The surface covered by the binder consisted mainly of a stretch of strand and a neighbouring loop on a DUF4907 domain-containing protein from Chitinophaga. The strand offered hydrophobic side chains and backbone groups for hydrogen bonding, while the loop carried an arginine, a lysine, a tryptophan and a proline in a row. The binder was a helical minibinder of 84 residues. All structures were predicted, and each effect came from comparing computed interfaces, not from measurement.

Target sequence: MRKLCLSAAVVLILLACRRQSILRLTTEQTQHGWAYRITKKGEPLIYQENIPAIPGFHPFRSREDAQRTGQLVLSKLENRKWPSLSIREVDSLQLTR

Starting binder sequence: SRAEAFLKFLERTDDLVEAQDEHDRLHLELNKKIMKAVKEAIGKLSDKELYEKILEIVEEHMKKNGIKEDPMFFIDQAKHALLQ

A model of the two together, with the target as the first chain:
Amino acid sequence: MRKLCLSAAVVLILLACRRQSILRLTTEQTQHGWAYRITKKGEPLIYQENIPAIPGFHPFRSREDAQRTGQLVLSKLENRKWPSLSIREVDSLQLTR
Amino acid sequence: SRAEAFLKFLERTDDLVEAQDEHDRLHLELNKKIMKAVKEAIGKLSDKELYEKILEIVEEHMKKNGIKEDPMFFIDQAKHALLQ
């Protein structure tokens, strides 16, 4: 029982790490500011050039802002959570608007 | 097509996410509704018409479930995929 449970836990951890290591976050400059991009095994997944959860045109003003936002979204995907951000989460990032 | 590319995005997201709480469940439910609408629209709707239909689906889901903030994710991704 304990040996099997430990083996199963190790397998689940390795599968989780393997799955999440195939997700990649990059940032890039855009016409109006900055964007982040998340890919899975090189395939497109998320592209975002505006501050999320806020209606209207609010491009990321810096690479750092896009990177921090994308990192939080990536963290959610790595935990198999829905990758959107609430207004509270966006406010916690203290982005330049 | 752009609609087919958007469908692949929705399918990849559906595969990556588990319903771990009500927030995840409601968004996965919306993702599946949009997937169905996109599948039905391919070959029948223009990209702009599909985008407008997606806005309607998102708005109705938000109102029904009291969600005001999170659906900007779908709007932003749909705009990027369909309207570029």

In the starting model, the binder's first helix lay against target Lys40, Glu43 and Leu45. The binder loop that followed ran along target Asn79 to Trp82, the second helix flanked Trp82, and the fourth helix reached both that tryptophan and target Ile46 to Gln48. Each variant was made from and compared with the working design, meaning the highest-ranked sequence up to that point.

F9W ranked lower than the starting design. Phe9, in the binder's first helix, had rested against target Leu45. Tryptophan kept that contact and added a hydrogen bond to the Leu45 backbone, but binder Arg12 lost its packing against target Glu43. The larger ring may have disturbed its neighbour by more than the new bond was worth.

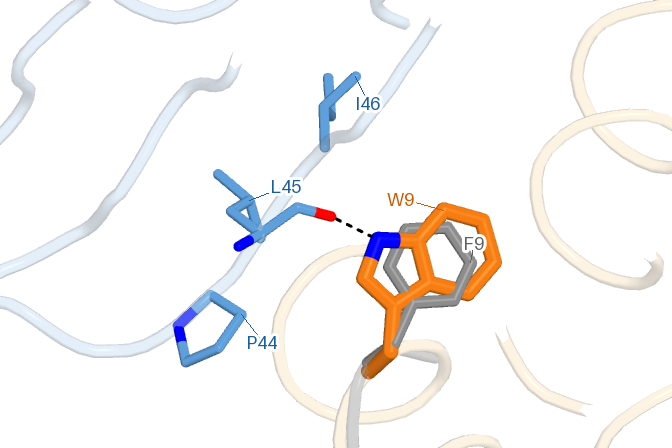
F9W beside target Pro44, Leu45 and Ile46, with the old side chain in gray, the new one in orange and target residues in blue. Throughout, dashed lines are the polar contacts of just the one model drawn; the discussion ignores those that don't recur across predictions.

For V17M, the predicted effect was strongly negative. Val17, in the loop after the binder's first helix, had fitted against target Lys81 and Trp82. Methionine still met Trp82 but touched target Leu77 in place of Lys81, and binder Thr13 came away from target Pro83. A longer side chain probably fitted poorly where the two loops met.

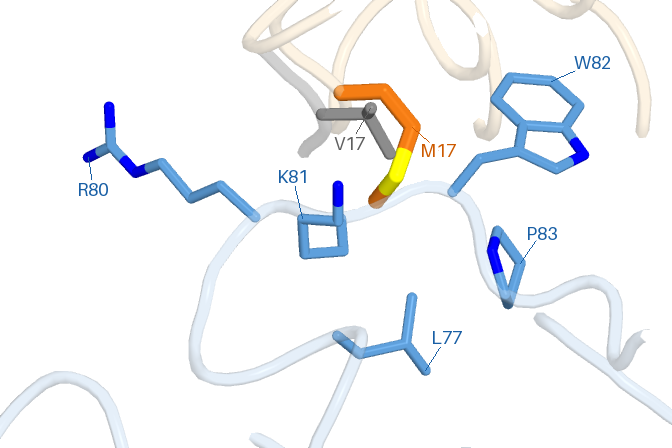
V17M among target Leu77, Lys81, Trp82 and Pro83.

D21W scored far below the working design. Asp21, in the same binder loop, had formed a salt bridge with target Lys81. The variant could not be placed reliably on the target, so its contacts were unknown. Trading a small acid for a bulky neutral ring beside the lysine was a plausible cause.

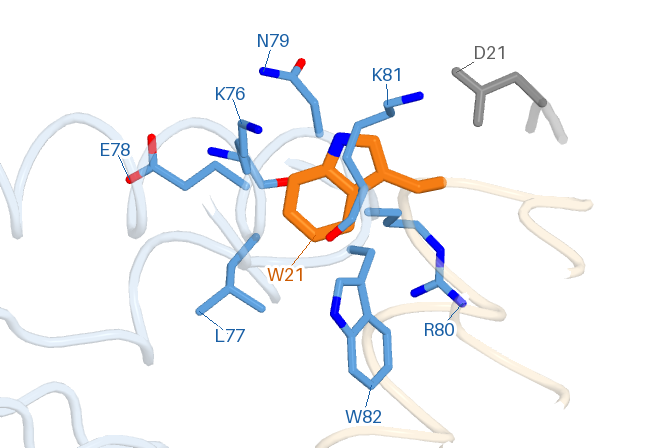
D21W, with the variant laid onto the earlier design's pose, near target Asn79, Arg80, Lys81 and Trp82.

Predicted affinity was much lower with Q20D + F73T. Binder loop residue Gln20 had hydrogen-bonded to the backbone of target Asn79 and Arg80 and leaned on Lys81. Phe73, in the binder's fourth helix, had covered target Ile46, Trp82, Pro83 and Ser84. No dependable binding arrangement emerged for the variant. Aspartate cannot donate hydrogen bonds as glutamine does, and threonine covers much less surface than phenylalanine, so either edit or both could have been responsible.

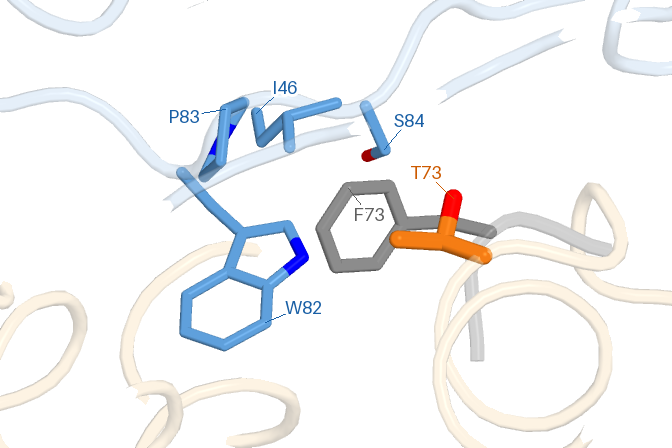
F73T facing target Ile46, Trp82, Pro83 and Ser84.

E69F + Q77S had a negative predicted effect. Binder loop residue Glu69 had only grazed target Ala53, Ser86 and Ile87, whereas Gln77, in the fourth helix, had hydrogen-bonded to target Gln48 and the Tyr47 backbone. Neither replacement held a consistent contact. Binder Asp76 also lost its hydrogen bond to Gln48, and binder Thr13 and Phe73 parted from target Pro83 and Ser84, respectively. Serine's short reach seemed the likelier cause, though the edits were not tested separately.

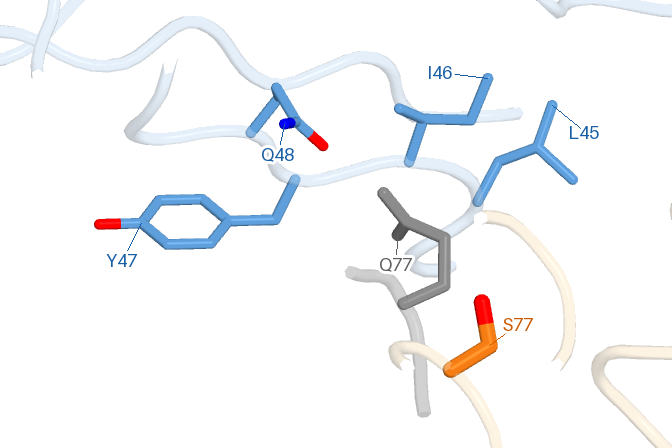
Q77S alongside target Leu45, Ile46, Tyr47 and Gln48.

H27F left the ranking essentially unchanged and was not kept. In the binder's second helix, histidine and phenylalanine both lay against target Trp82. Binder Leu16 gained a contact with target Leu23, while binder Thr13 lost target Pro83 and binder Asp15 lost its salt bridge to target Lys40. Exchanging one aromatic ring for another brought no apparent net benefit.

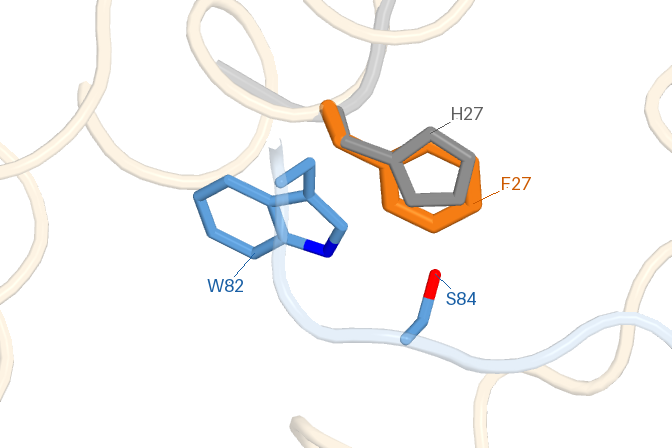
H27F next to target Trp82 and Ser84.

H27M ranked higher and became the working design. Methionine rested on target Trp82 just as histidine had, so the contacts alone did not explain the gain. A flexible side chain may have settled against the tryptophan more easily than a rigid ring.

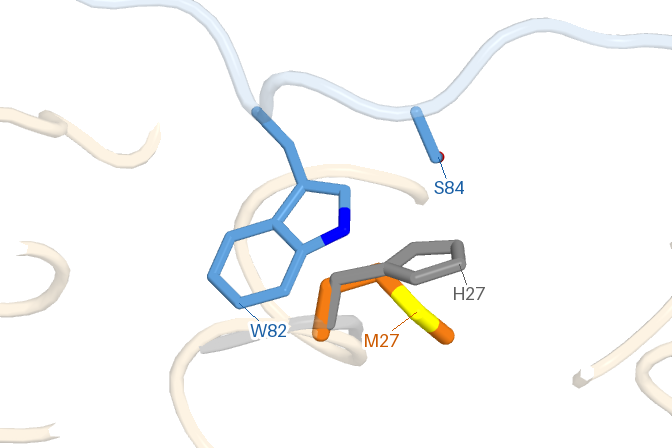
H27M next to target Trp82 and Ser84.

With L16K + Q77E, the binder ranked far lower than the new working design. Leu16, at the end of its first helix, had touched target Leu23, Lys40 and Leu45, and binder Gln77 had bonded to target Tyr47 and Gln48. The variant's position on the target was too uncertain to read contacts from. Lysine may have been repelled by Lys40, and glutamate lacks the amide hydrogens that glutamine can donate, but the two effects could not be told apart.

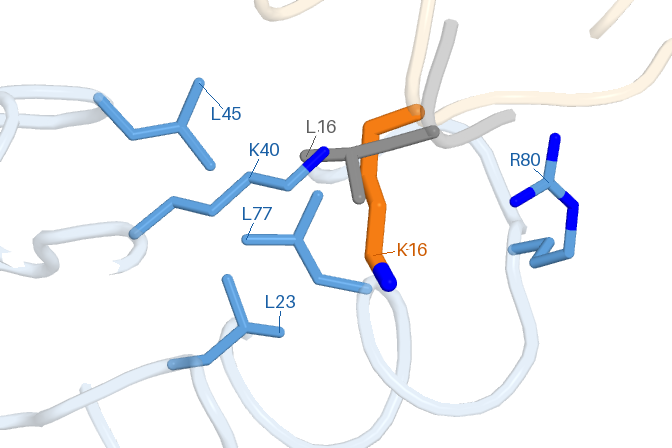
L16K near target Leu23, Lys40, Leu45 and Arg80.

E18D scored about level with the working design and was set aside. At this binder loop position, both acids lay against target Arg80, formed a salt bridge with it and shared a hydrogen bond with it from backbone to backbone. Binder Asp24 shifted its packing from target Lys81 to Trp82. With the charge and the main-chain bond preserved, side-chain length seemed to matter little.

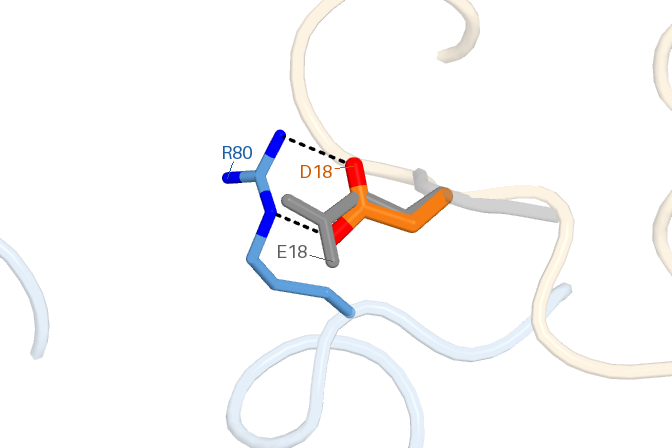
E18D beside target Arg80.

The predicted effect of L16Q was neutral, so leucine stayed. Where the leucine had packed against target Leu23, Lys40 and Leu45, glutamine hydrogen-bonded to Lys40 and to the backbone of target Leu77. It also leaned on Leu77 and bonded through its own backbone to target Arg80. The new polar contacts apparently made up for the lost hydrophobic ones.

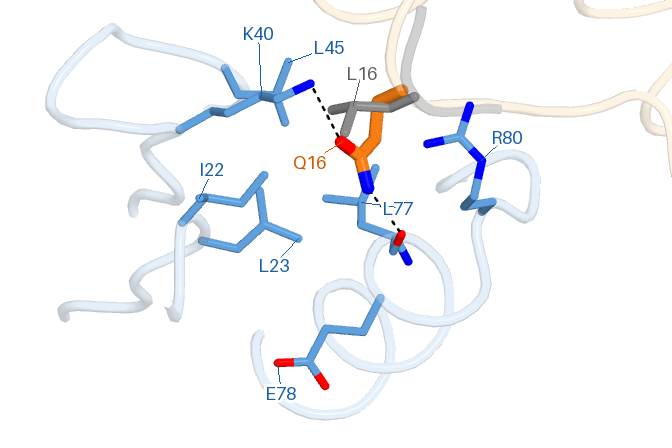
L16Q among target Leu23, Lys40, Leu45, Leu77 and Arg80.

M27N made no appreciable difference to predicted affinity, and methionine was retained. Asparagine kept the contact with target Trp82. Because a small polar residue matched methionine, hydrophobicity was an unlikely explanation for the earlier gain at this position. Removal of the aromatic ring fitted the results better.

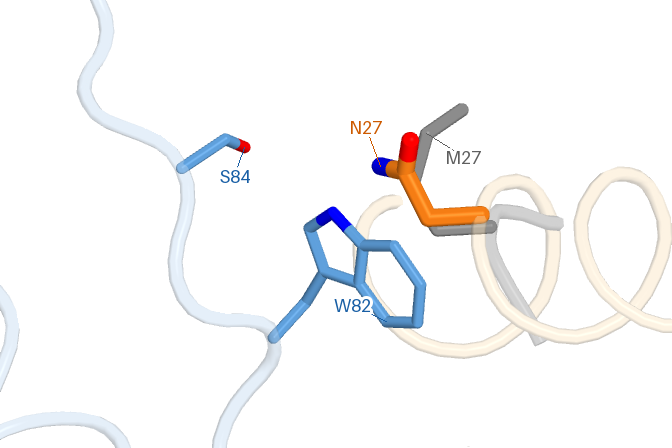
M27N next to target Trp82 and Ser84.

D70I scored above the working design and was carried forward. In the loop before the binder's fourth helix, Asp70 had only brushed target Ala53, and isoleucine made similarly faint contact with target Pro55. The clearer change was next door, where binder Glu69 now packed against target Ser86 and Ile87 and hydrogen-bonded to the Ile87 backbone. The edit probably acted indirectly, by changing how the loop sat against the target.

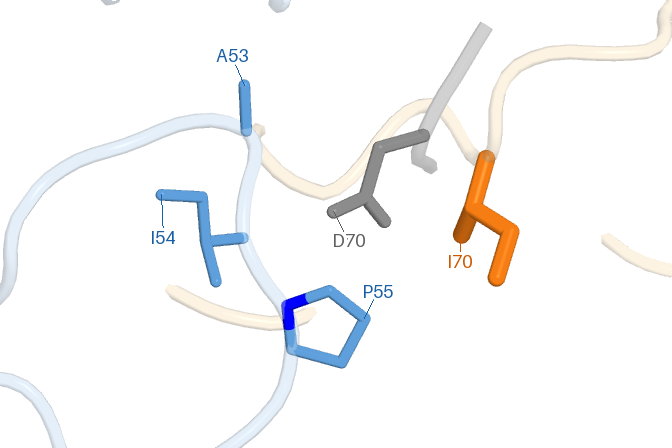
D70I near target Ala53, Ile54 and Pro55.

Predicted affinity was lower for F73M. Methionine reached the same target residues as phenylalanine, namely Ile46, Trp82, Pro83 and Ser84, and binder Gln77 gained a contact with Ile46. These contacts did not account for the drop. A broad, flat ring may simply have filled the space between the target's strand and loop more completely.

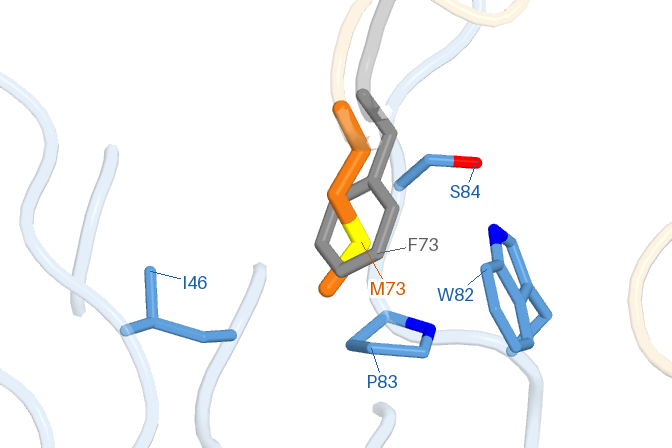
F73M facing target Ile46, Trp82, Pro83 and Ser84.

D24N had a large negative predicted effect. Asp24, in the binder's second helix, had packed against target Lys81, formed a salt bridge with it and hydrogen-bonded to the Trp82 backbone. Asparagine kept the packing and the hydrogen bond but not the salt bridge. Binder Asp21 lost its own bridge to Lys81 as well, and binder Gln20 let go of Lys81 and the target Arg80 backbone. Since the edit hardly altered shape, the negative charge appeared to hold this whole network together.

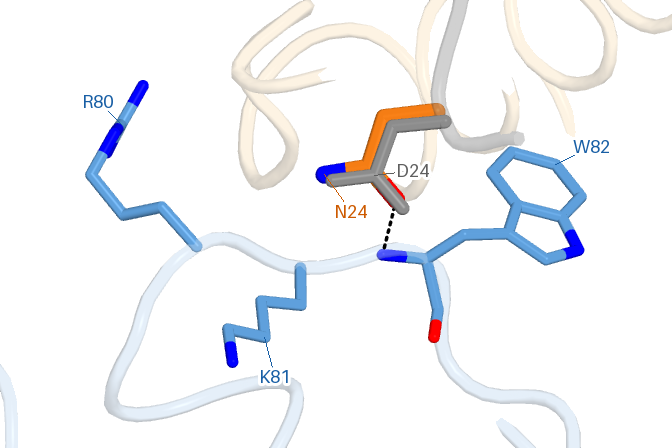
D24N beside target Arg80, Lys81 and Trp82.

F9D + L28V ranked about even with the working design and was not adopted. Aspartate gave up the phenylalanine's packing and only skimmed target Pro44 and Leu45, while valine, in the second helix, kept the leucine's contact with target Trp82. Binder Asp24 gained packing against Trp82, but binder Asp15 lost its links to target Lys40 and Arg80, and binder Gln20 left target Lys81. The ring at position 9 thus seemed dispensable, unless L28V offset its loss.

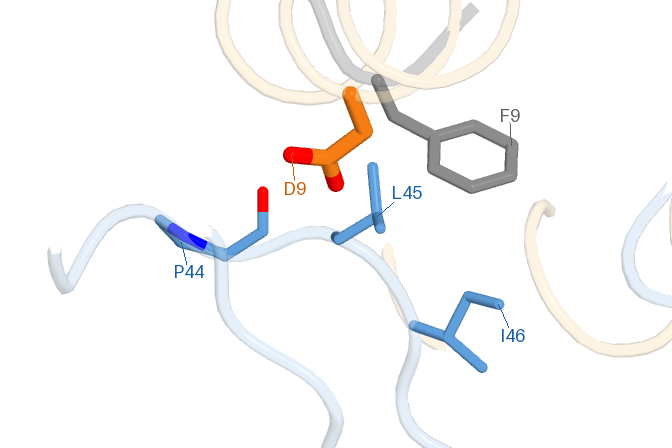
F9D beside target Pro44, Leu45 and Ile46.

For F9M + T13L, the predicted effect was positive, and both edits entered the working design. Methionine preserved the contact with target Leu45. One helical turn away, binder Thr13 had touched target Trp82 and Pro83, and leucine kept both while also reaching Leu45. Binder Asp15 lost a backbone hydrogen bond to target Arg80, and binder Leu16 and Gln20 lost packing against target Leu77 and Lys81, respectively. A hydrophobic link between the target's strand and loop may have outweighed these losses, though neither edit was tested alone.

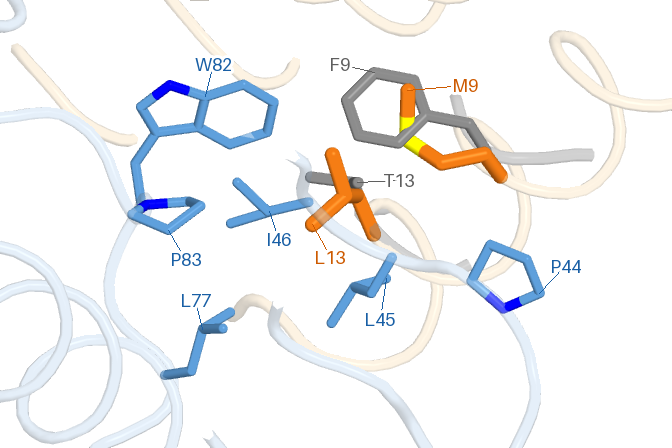
F9M + T13L with target Leu45, Leu77, Trp82 and Pro83.

V17F ranked much lower than the working design. Phenylalanine touched target Lys81 and Trp82 as valine had, and binder Gln20 and Asp24 gained packing against Lys81 and Trp82, respectively. The contacts gave no reason for the fall, but together with V17M it suggested that this position had little room for a larger side chain.

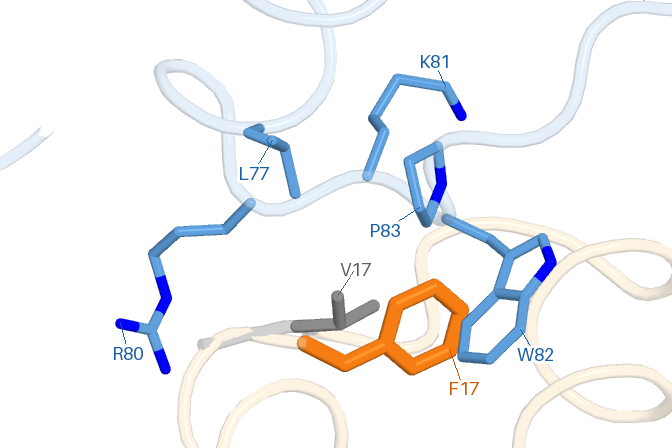
V17F among target Leu77, Lys81, Trp82 and Pro83.

The best design overall carried F9M + T13L + H27M + D70I. It ranked far higher than the start, and its interface was predicted with confidence.

Final binder sequence: SRAEAFLKMLERLDDLVEAQDEHDRLMLELNKKIMKAVKEAIGKLSDKELYEKILEIVEEHMKKNGIKEIPMFFIDQAKHALLQ

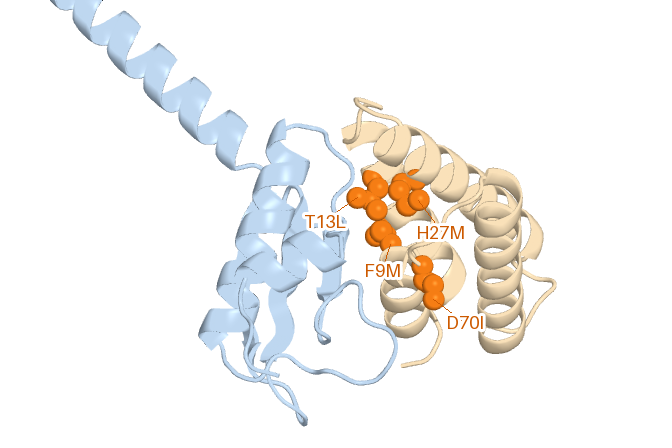
The whole final complex, with the target in pale blue, the binder in pale orange and the side chains that differ from the start as orange spheres.

Taken together, the predictions favored a binder that surrounded target Trp82 with close-fitting side chains and extended that cover to target Leu45 and Ile46. On the binder, this meant a compact valine at 17, phenylalanine at 73 and a non-aromatic residue such as methionine or asparagine at 27. Methionine at 9 and leucine at 13 were favored as a pair. Isoleucine was preferred to aspartate at 70, apparently because it helped binder Glu69 reach target Ser86 and Ile87.

The favored polar pattern placed acids opposite the target's basic loop, with binder Asp21 and Asp24 at target Lys81 and either glutamate or aspartate at binder position 18 facing target Arg80. Binder Gln20 and Gln77 supplied hydrogen bonds to the target backbone and looked worth keeping, although they were changed only alongside other edits. Binder position 16 accepted leucine or glutamine, while lysine there appeared only in a pair that ranked far lower. The predictions argued against larger side chains at binder position 17, tryptophan at 9 or 21, loss of the ring at 73 and loss of the negative charge at 24.